Interviewer: What surface does this 63-residue minibinder cover on its target, a DUF4864 domain-containing protein from Hyphomicrobiales?

Designer: It lies across a largely hydrophobic patch of helices and loops, and reaches strands that display a tryptophan and several arginines. Every structure and binding effect here is computed, a prediction model's judgement of the interface rather than a measurement.

Interviewer: The target sequence is: MGRLTLQTVAVVTVAMVMGMYALPARADDASDTRAVISAQMQAFRQGNADAAYSFAAPGIRAIFPTPEGFLAMVMNGYAPVYQANDVTYGPIGTEGSGLRQEVFITDREGRSWIASYTLERQPDGSLKITSCAIRRGTDVST

The starting binder, our first reference, is: GIEFPILESKRERPVANARRFLEENGISLSRMRVEEIDDDYVSLVFDIDDPAILSRIYEAMMA

The two are predicted to dock like this:
Amino acid sequence: MGRLTLQTVAVVTVAMVMGMYALPARADDASDTRAVISAQMQAFRQGNADAAYSFAAPGIRAIFPTPEGFLAMVMNGYAPVYQANDVTYGPIGTEGSGLRQEVFITDREGRSWIASYTLERQPDGSLKITSCAIRRGTDVST
Amino acid sequence: GIEFPILESKRERPVANARRFLEENGISLSRMRVEEIDDDYVSLVFDIDDPAILSRIYEAMMA
């Protein structure tokens, strides 16, 4: 007669150890990406250059070595992002070692824009913005 | 290439300043081009990977 109880205990123990090594997935990349982008846009609305700059990846910081210079660049070249009135998060996908998030923006004049963001996880686990490209979107009303 | 978007209506000074920077630093003008994004924006695109040079170009553009 076999001893089912000993094997059951061993299986449960192995499953618990395997579960520990297969750590739960970190927070959803989509929700983390939205949090980063929305937090940076909130920093723009508050005029908080240091906070807005904190979300930029090292490659951006190498080109724009001060928060004030970074903010000025955003104001000059990315006004629809800087002054976003309404924001909707579109598709997200992987791109290389990072993520690409499409963001749909309506500016204060009612014009539609698409801001295409790339992001990469940093060694500390945070997501940082590596690039942003902006183009006109299709307006819904004509 | 690395690109810097600017307002179409205000493109003349940044383009002229970037061109001057390249010439003064012995960098071929073929390393820069201006690309239309839409009616409101153009992009200055640089075939340059050095972030220190790109930083100096941007400063020159907006001087």

Each round makes replacements in the reference, the best binder so far. What happens with F4Q+D38E?

Designer: The binder's F4, on its first strand, rests against target I63 and F64, while its D38, on the second strand, touches target R136 and hydrogen-bonds to that residue's backbone. The modelled interaction gets much weaker, with no reliable pose. Losing an aromatic ring from a hydrophobic patch is a plausible cause, but the two replacements cannot be separated.

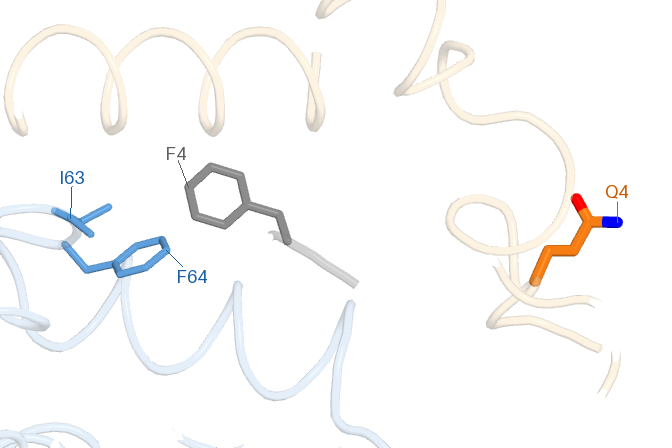
F4Q is overlaid on the reference pose near target I63 and F64, with the old side chain gray, the new one orange and target residues blue. In every panel, a dashed line is a polar contact in that particular model; the text counts only contacts that most of the models share.

Interviewer: What about P51M, in the binder's second helix?

Designer: The proline sits against target A62. With methionine, the design is far less likely to bind, by the model, and cannot be placed confidently. This spot may need proline's compactness or its backbone constraint.

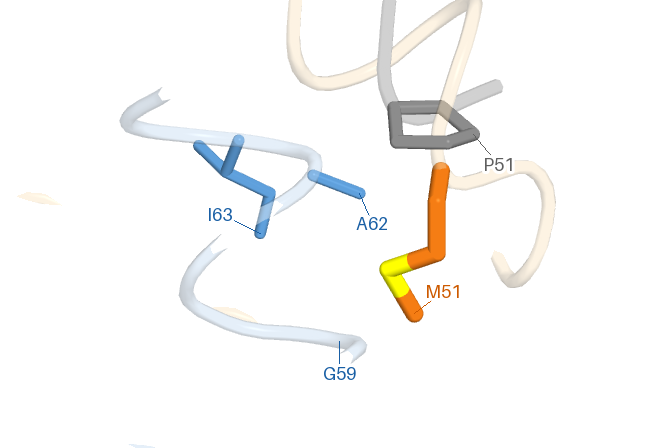
P51M is shown beside target G59, A62 and I63.

Interviewer: And P51D+Y58F, both in that helix?

Designer: The proline meets target A62, and the tyrosine lies against target F64 and M73. The modelled interaction becomes far weaker, leaving no dependable contacts to inspect. A charge beside a nonpolar surface could be costly, as could the missing hydroxyl.

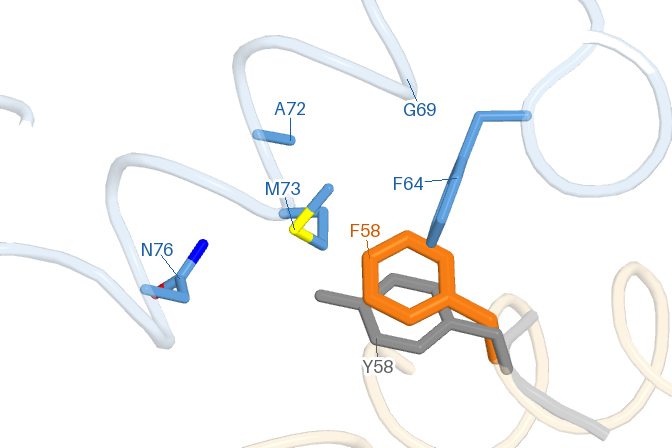
Y58F is shown with target F64, A72, M73 and N76.

Interviewer: How does F4I fare?

Designer: It removes the ring that covers target I63 and F64. By the model, binding is much less likely, and the pose is uncertain. Isoleucine is hydrophobic too, so the size or flat shape of phenylalanine probably matters.

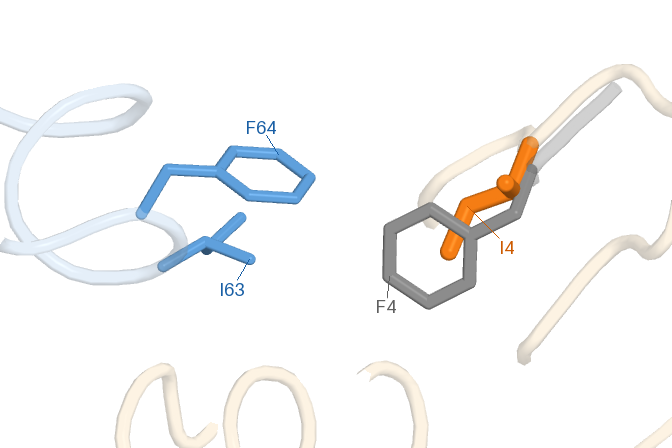
F4I appears next to target I63 and F64.

Interviewer: What does Y58I do?

Designer: It replaces the tyrosine contacting target F64 and M73. The modelled interaction gets much weaker, and no trustworthy arrangement emerges. A shorter, branched side chain presumably cannot span the same surface.

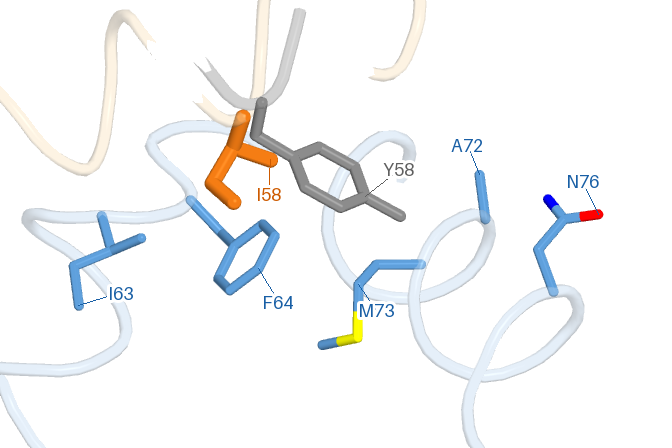
Y58I is shown among target I63, F64, M73 and N76.

Interviewer: What comes of P5S+I37T?

Designer: The proline, on the binder's first strand, nestles against target G77 and Y78, and the isoleucine, on the second, touches target R135. This pair is less likely to bind, by the model. Serine keeps proline's neighbours and hydrogen-bonds to the target backbone at G77, while threonine trades its contact for a bond to the backbone of target I134. The new bonds may not repay the cost of taking polar groups out of water.

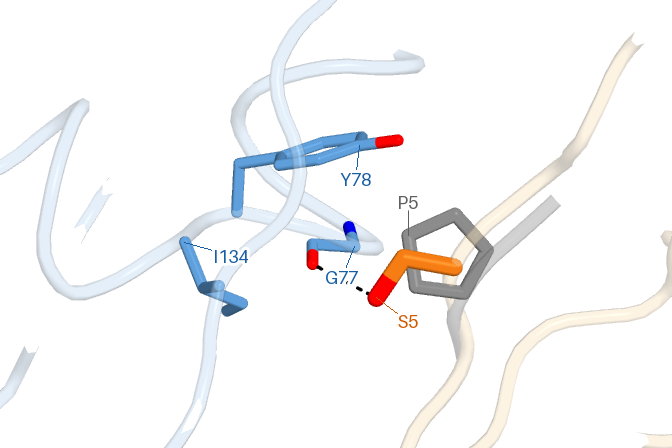
P5S is shown with target G77, Y78 and I134.

Interviewer: And S55V, in the second helix?

Designer: The serine touches target I63 and hydrogen-bonds to its backbone. Valine makes the modelled interaction far weaker, with no settled pose. Its side chain cannot form that bond, and its extra bulk may crowd a close approach.

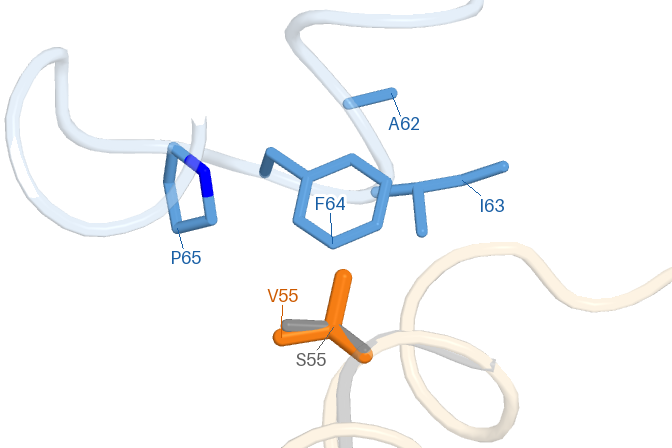
S55V is overlaid on the reference pose beside target A62, I63, F64 and P65.

Interviewer: How about D38P+M62W?

Designer: The aspartate bonds to the backbone of target R136, and the methionine, in the second helix, only grazes target N76. The modelled interaction is about the same, so the starting design remains the reference. Both new residues merely brush those partners, but binder D39 gains packing and a salt bridge with target R136, which may compensate.

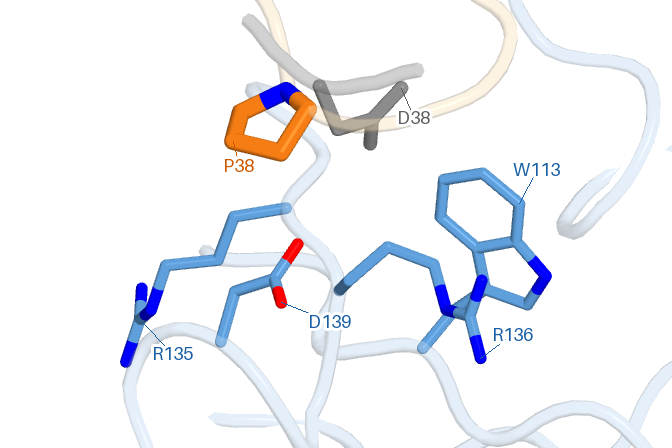
D38P is shown near target W113, R135, R136 and D139.

Interviewer: What happens with L7P+I37T?

Designer: The leucine, on the first strand, hardly reaches target N76, and the isoleucine leans on target R135. The modelled interaction gets stronger, and this design becomes the reference. Binder P7 now rests on target N76, while binder T37 has no consistent partner. Proline might improve the local fit or stiffen the strand, but neither replacement can take the credit alone.

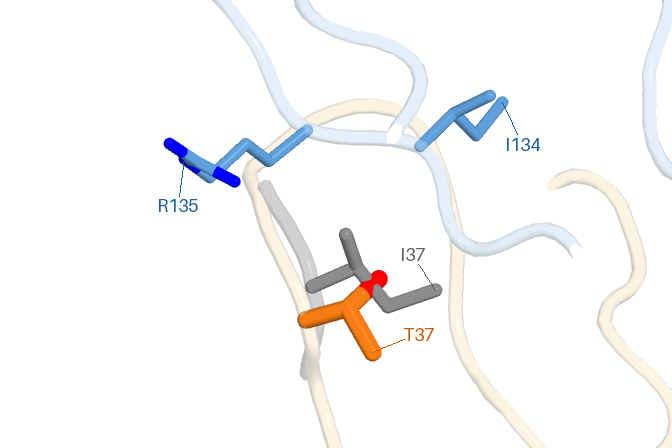
I37T appears beside target I134 and R135.

Interviewer: What does P5S do by itself on this reference?

Designer: The proline still sits against target G77 and Y78. Without it, the design is far less likely to bind, by the model. Serine again touches both and bonds to the backbone of target G77. Both rounds with this serine suggest that proline's rigid, nonpolar ring is worth more than that hydrogen bond.

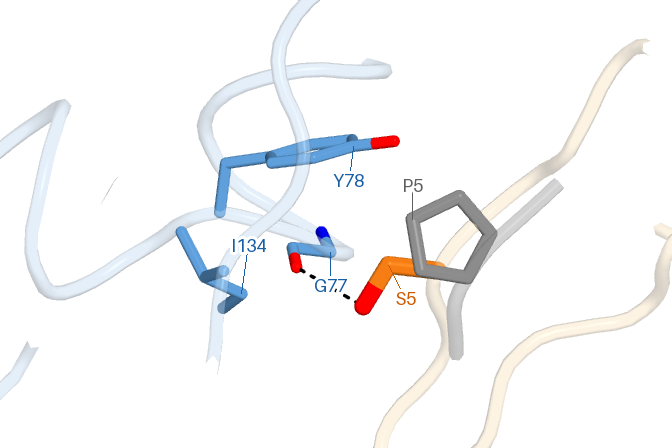
P5S is drawn alongside target G77, Y78 and I134.

Interviewer: And I2F, early in the first strand?

Designer: The isoleucine makes only glancing contact with target I63. Binding is about as likely as before, by the model, so the replacement is not kept. Phenylalanine does settle against target I63, but other binder residues already cover it, perhaps leaving little to gain.

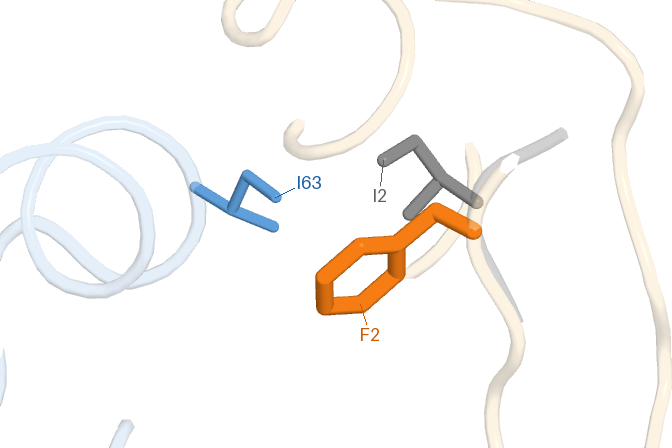
I2F is shown with target I63.

Interviewer: What about S43P, on the third strand?

Designer: The serine has no lasting contact with the target. The modelled interaction is essentially unchanged, and the reference stays. Proline finds no partner either. Elsewhere, binder D39 gains a bond to the backbone of target R136, while binder P7 and D38 lose their packing against target N76 and R136, respectively. These shifts may offset each other or simply matter little.

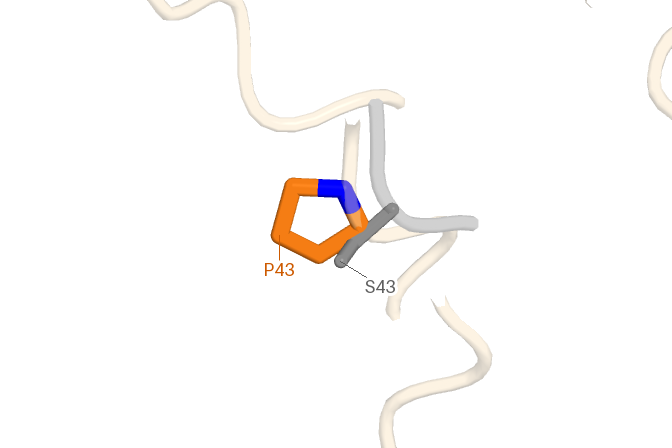
S43P is shown with no target residue near enough to draw.

Interviewer: How does P51M fare on the current reference?

Designer: The proline's partner is still target A62. Once again the modelled interaction gets much weaker, with no credible placement. The same result in both backgrounds supports a need for proline's shape or rigidity.

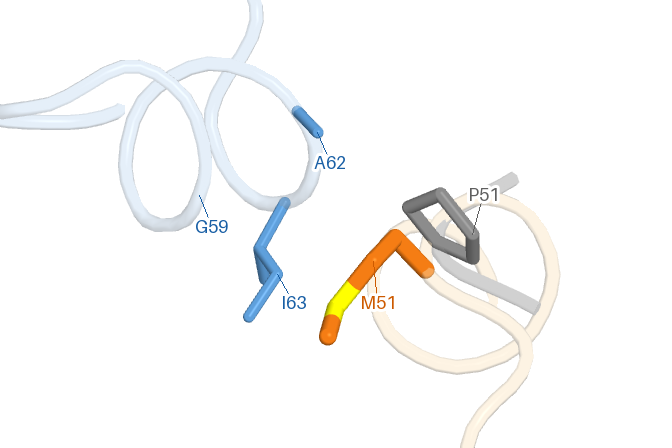
P51M appears with target G59, A62 and I63.

Interviewer: What follows from D38P+Y58S?

Designer: The aspartate lies against target R136, and the tyrosine against target F64 and M73. By the model, this design is much less likely to bind, and its pose is unresolved. Losing the ring is the likelier cause, since D38P is tolerated alongside M62W, whereas Y58I alone is not.

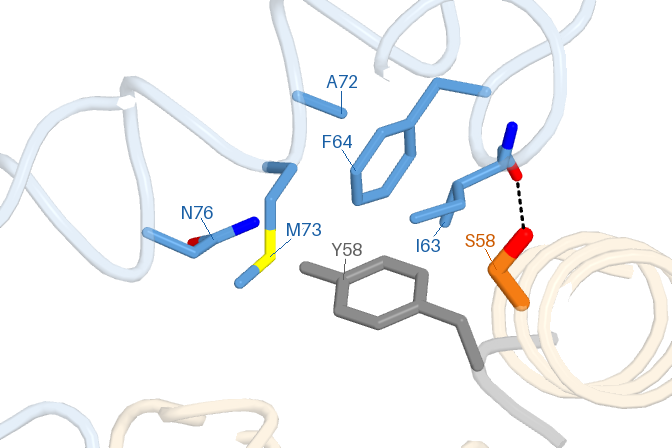
Y58S is shown among target I63, F64, M73 and N76.

Interviewer: And D40I+L54H?

Designer: The aspartate, in a binder loop, touches target W113, and the leucine, in the second helix, touches target I63. The modelled interaction gets far weaker, and the binder shifts. The new isoleucine meets target R111 and W113, and histidine stays on target I63. Binder I2 also reaches that residue, and binder D39 forms a salt bridge with target R136. Despite these contacts, removing an acid near arginines or putting a polar ring on a hydrophobic patch could be costly.

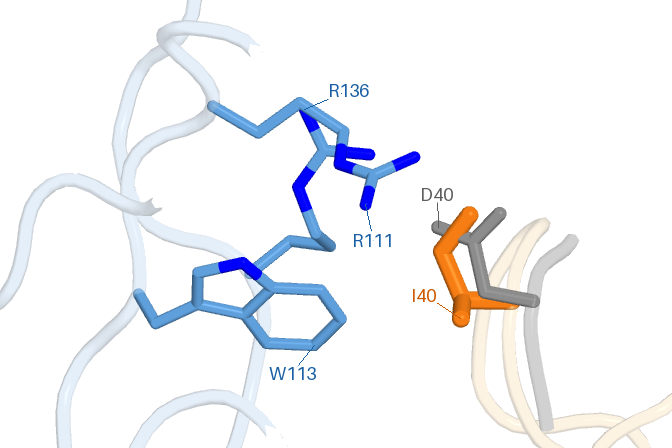
D40I is shown beside target R111, W113 and R136.

Interviewer: What does Y41L+L54F bring?

Designer: The tyrosine, on the third strand, spreads over target G77, P80, W113 and I134, while the leucine contacts target I63. Binding becomes far less likely, by the model, with no convincing pose. Leucine may underfill the tyrosine's site, or phenylalanine may crowd the helix contact.

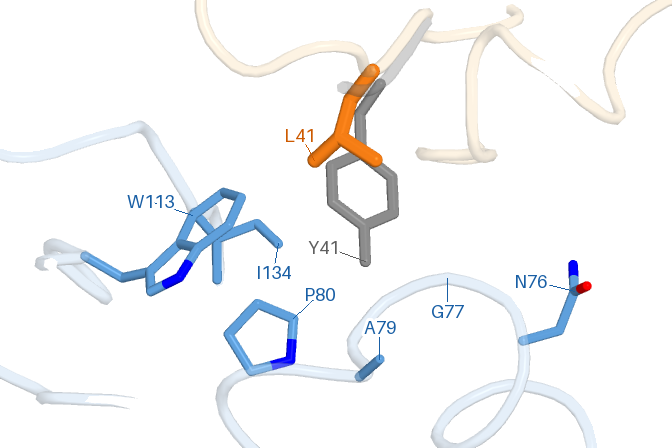
Y41L is overlaid on the reference pose near target G77, P80, W113 and I134.

Interviewer: How about D38A+Y58F?

Designer: The aspartate touches target R136, and the tyrosine covers target F64 and M73. The result is a much weaker modelled interaction. Phenylalanine keeps both partners, but alanine only skims target W113. Binder D40 loses its packing there, while binder I2 gains contact with target I63. The tyrosine's hydroxyl may matter, though a loosened acidic loop could also explain this.

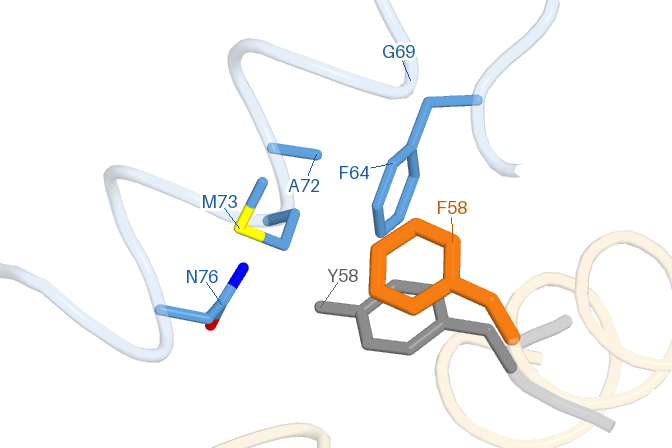
Y58F appears with target F64, A72, M73 and N76.

Interviewer: What happens with P14E, in the first helix?

Designer: The proline makes no regular contact with the target. With glutamate the modelled interaction gets stronger, and this becomes the reference. Binder E14 hydrogen-bonds to target N76, as binder K10 and Y58 now do, and binder M62 settles against it. Asparagine's amide can both donate and accept hydrogen bonds, which suits these partners. Removing proline may also let the helix sit more favorably.

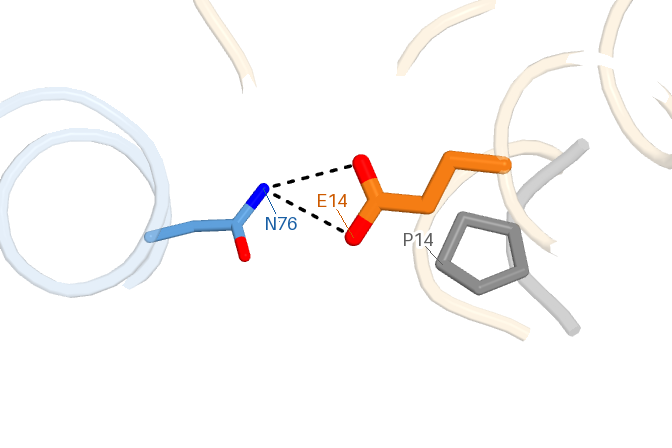
P14E is shown next to target N76.

Interviewer: Which design is best overall?

Designer: The one carrying L7P+P14E+I37T. By the model, it is far more likely to bind than the start, and its interface is confidently predicted.

Its sequence is: GIEFPIPESKREREVANARRFLEENGISLSRMRVEETDDDYVSLVFDIDDPAILSRIYEAMMA

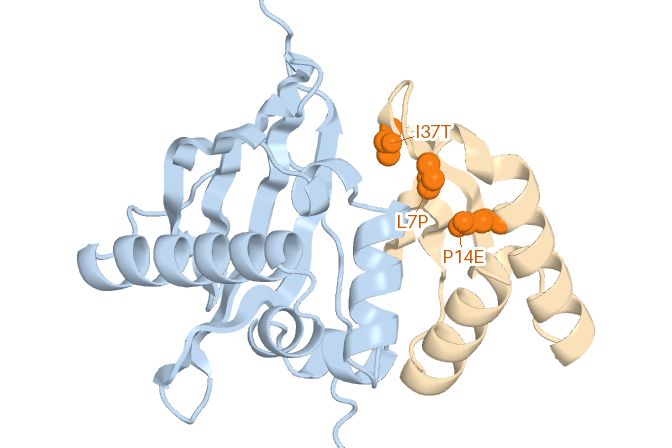
The final complex is shown with the target pale blue, the binder pale orange and side chains that differ from the start as orange spheres.

Interviewer: So what does this target want from a binder?

Designer: The predictions favor closely fitted cover for target I63, F64 and M73, with aromatic rings at binder F4 and Y58 and a small hydrogen-bonding side chain at binder S55. They favor prolines at binder position 5, against target G77 and Y78, and position 51, against target A62. Binder Y41, L54 and the acidic D40 near target W113 and R136 also look worth keeping, though that evidence comes from paired replacements.

Around this core, the predictions favor polar partners for target N76, with binder E14 the clearest gain, while binder P7 and T37 are supported only together. They disfavor swapping the core rings for branched aliphatic or small polar side chains, putting valine at binder position 55, or giving up the prolines at 5 and 51, even for an extra hydrogen bond.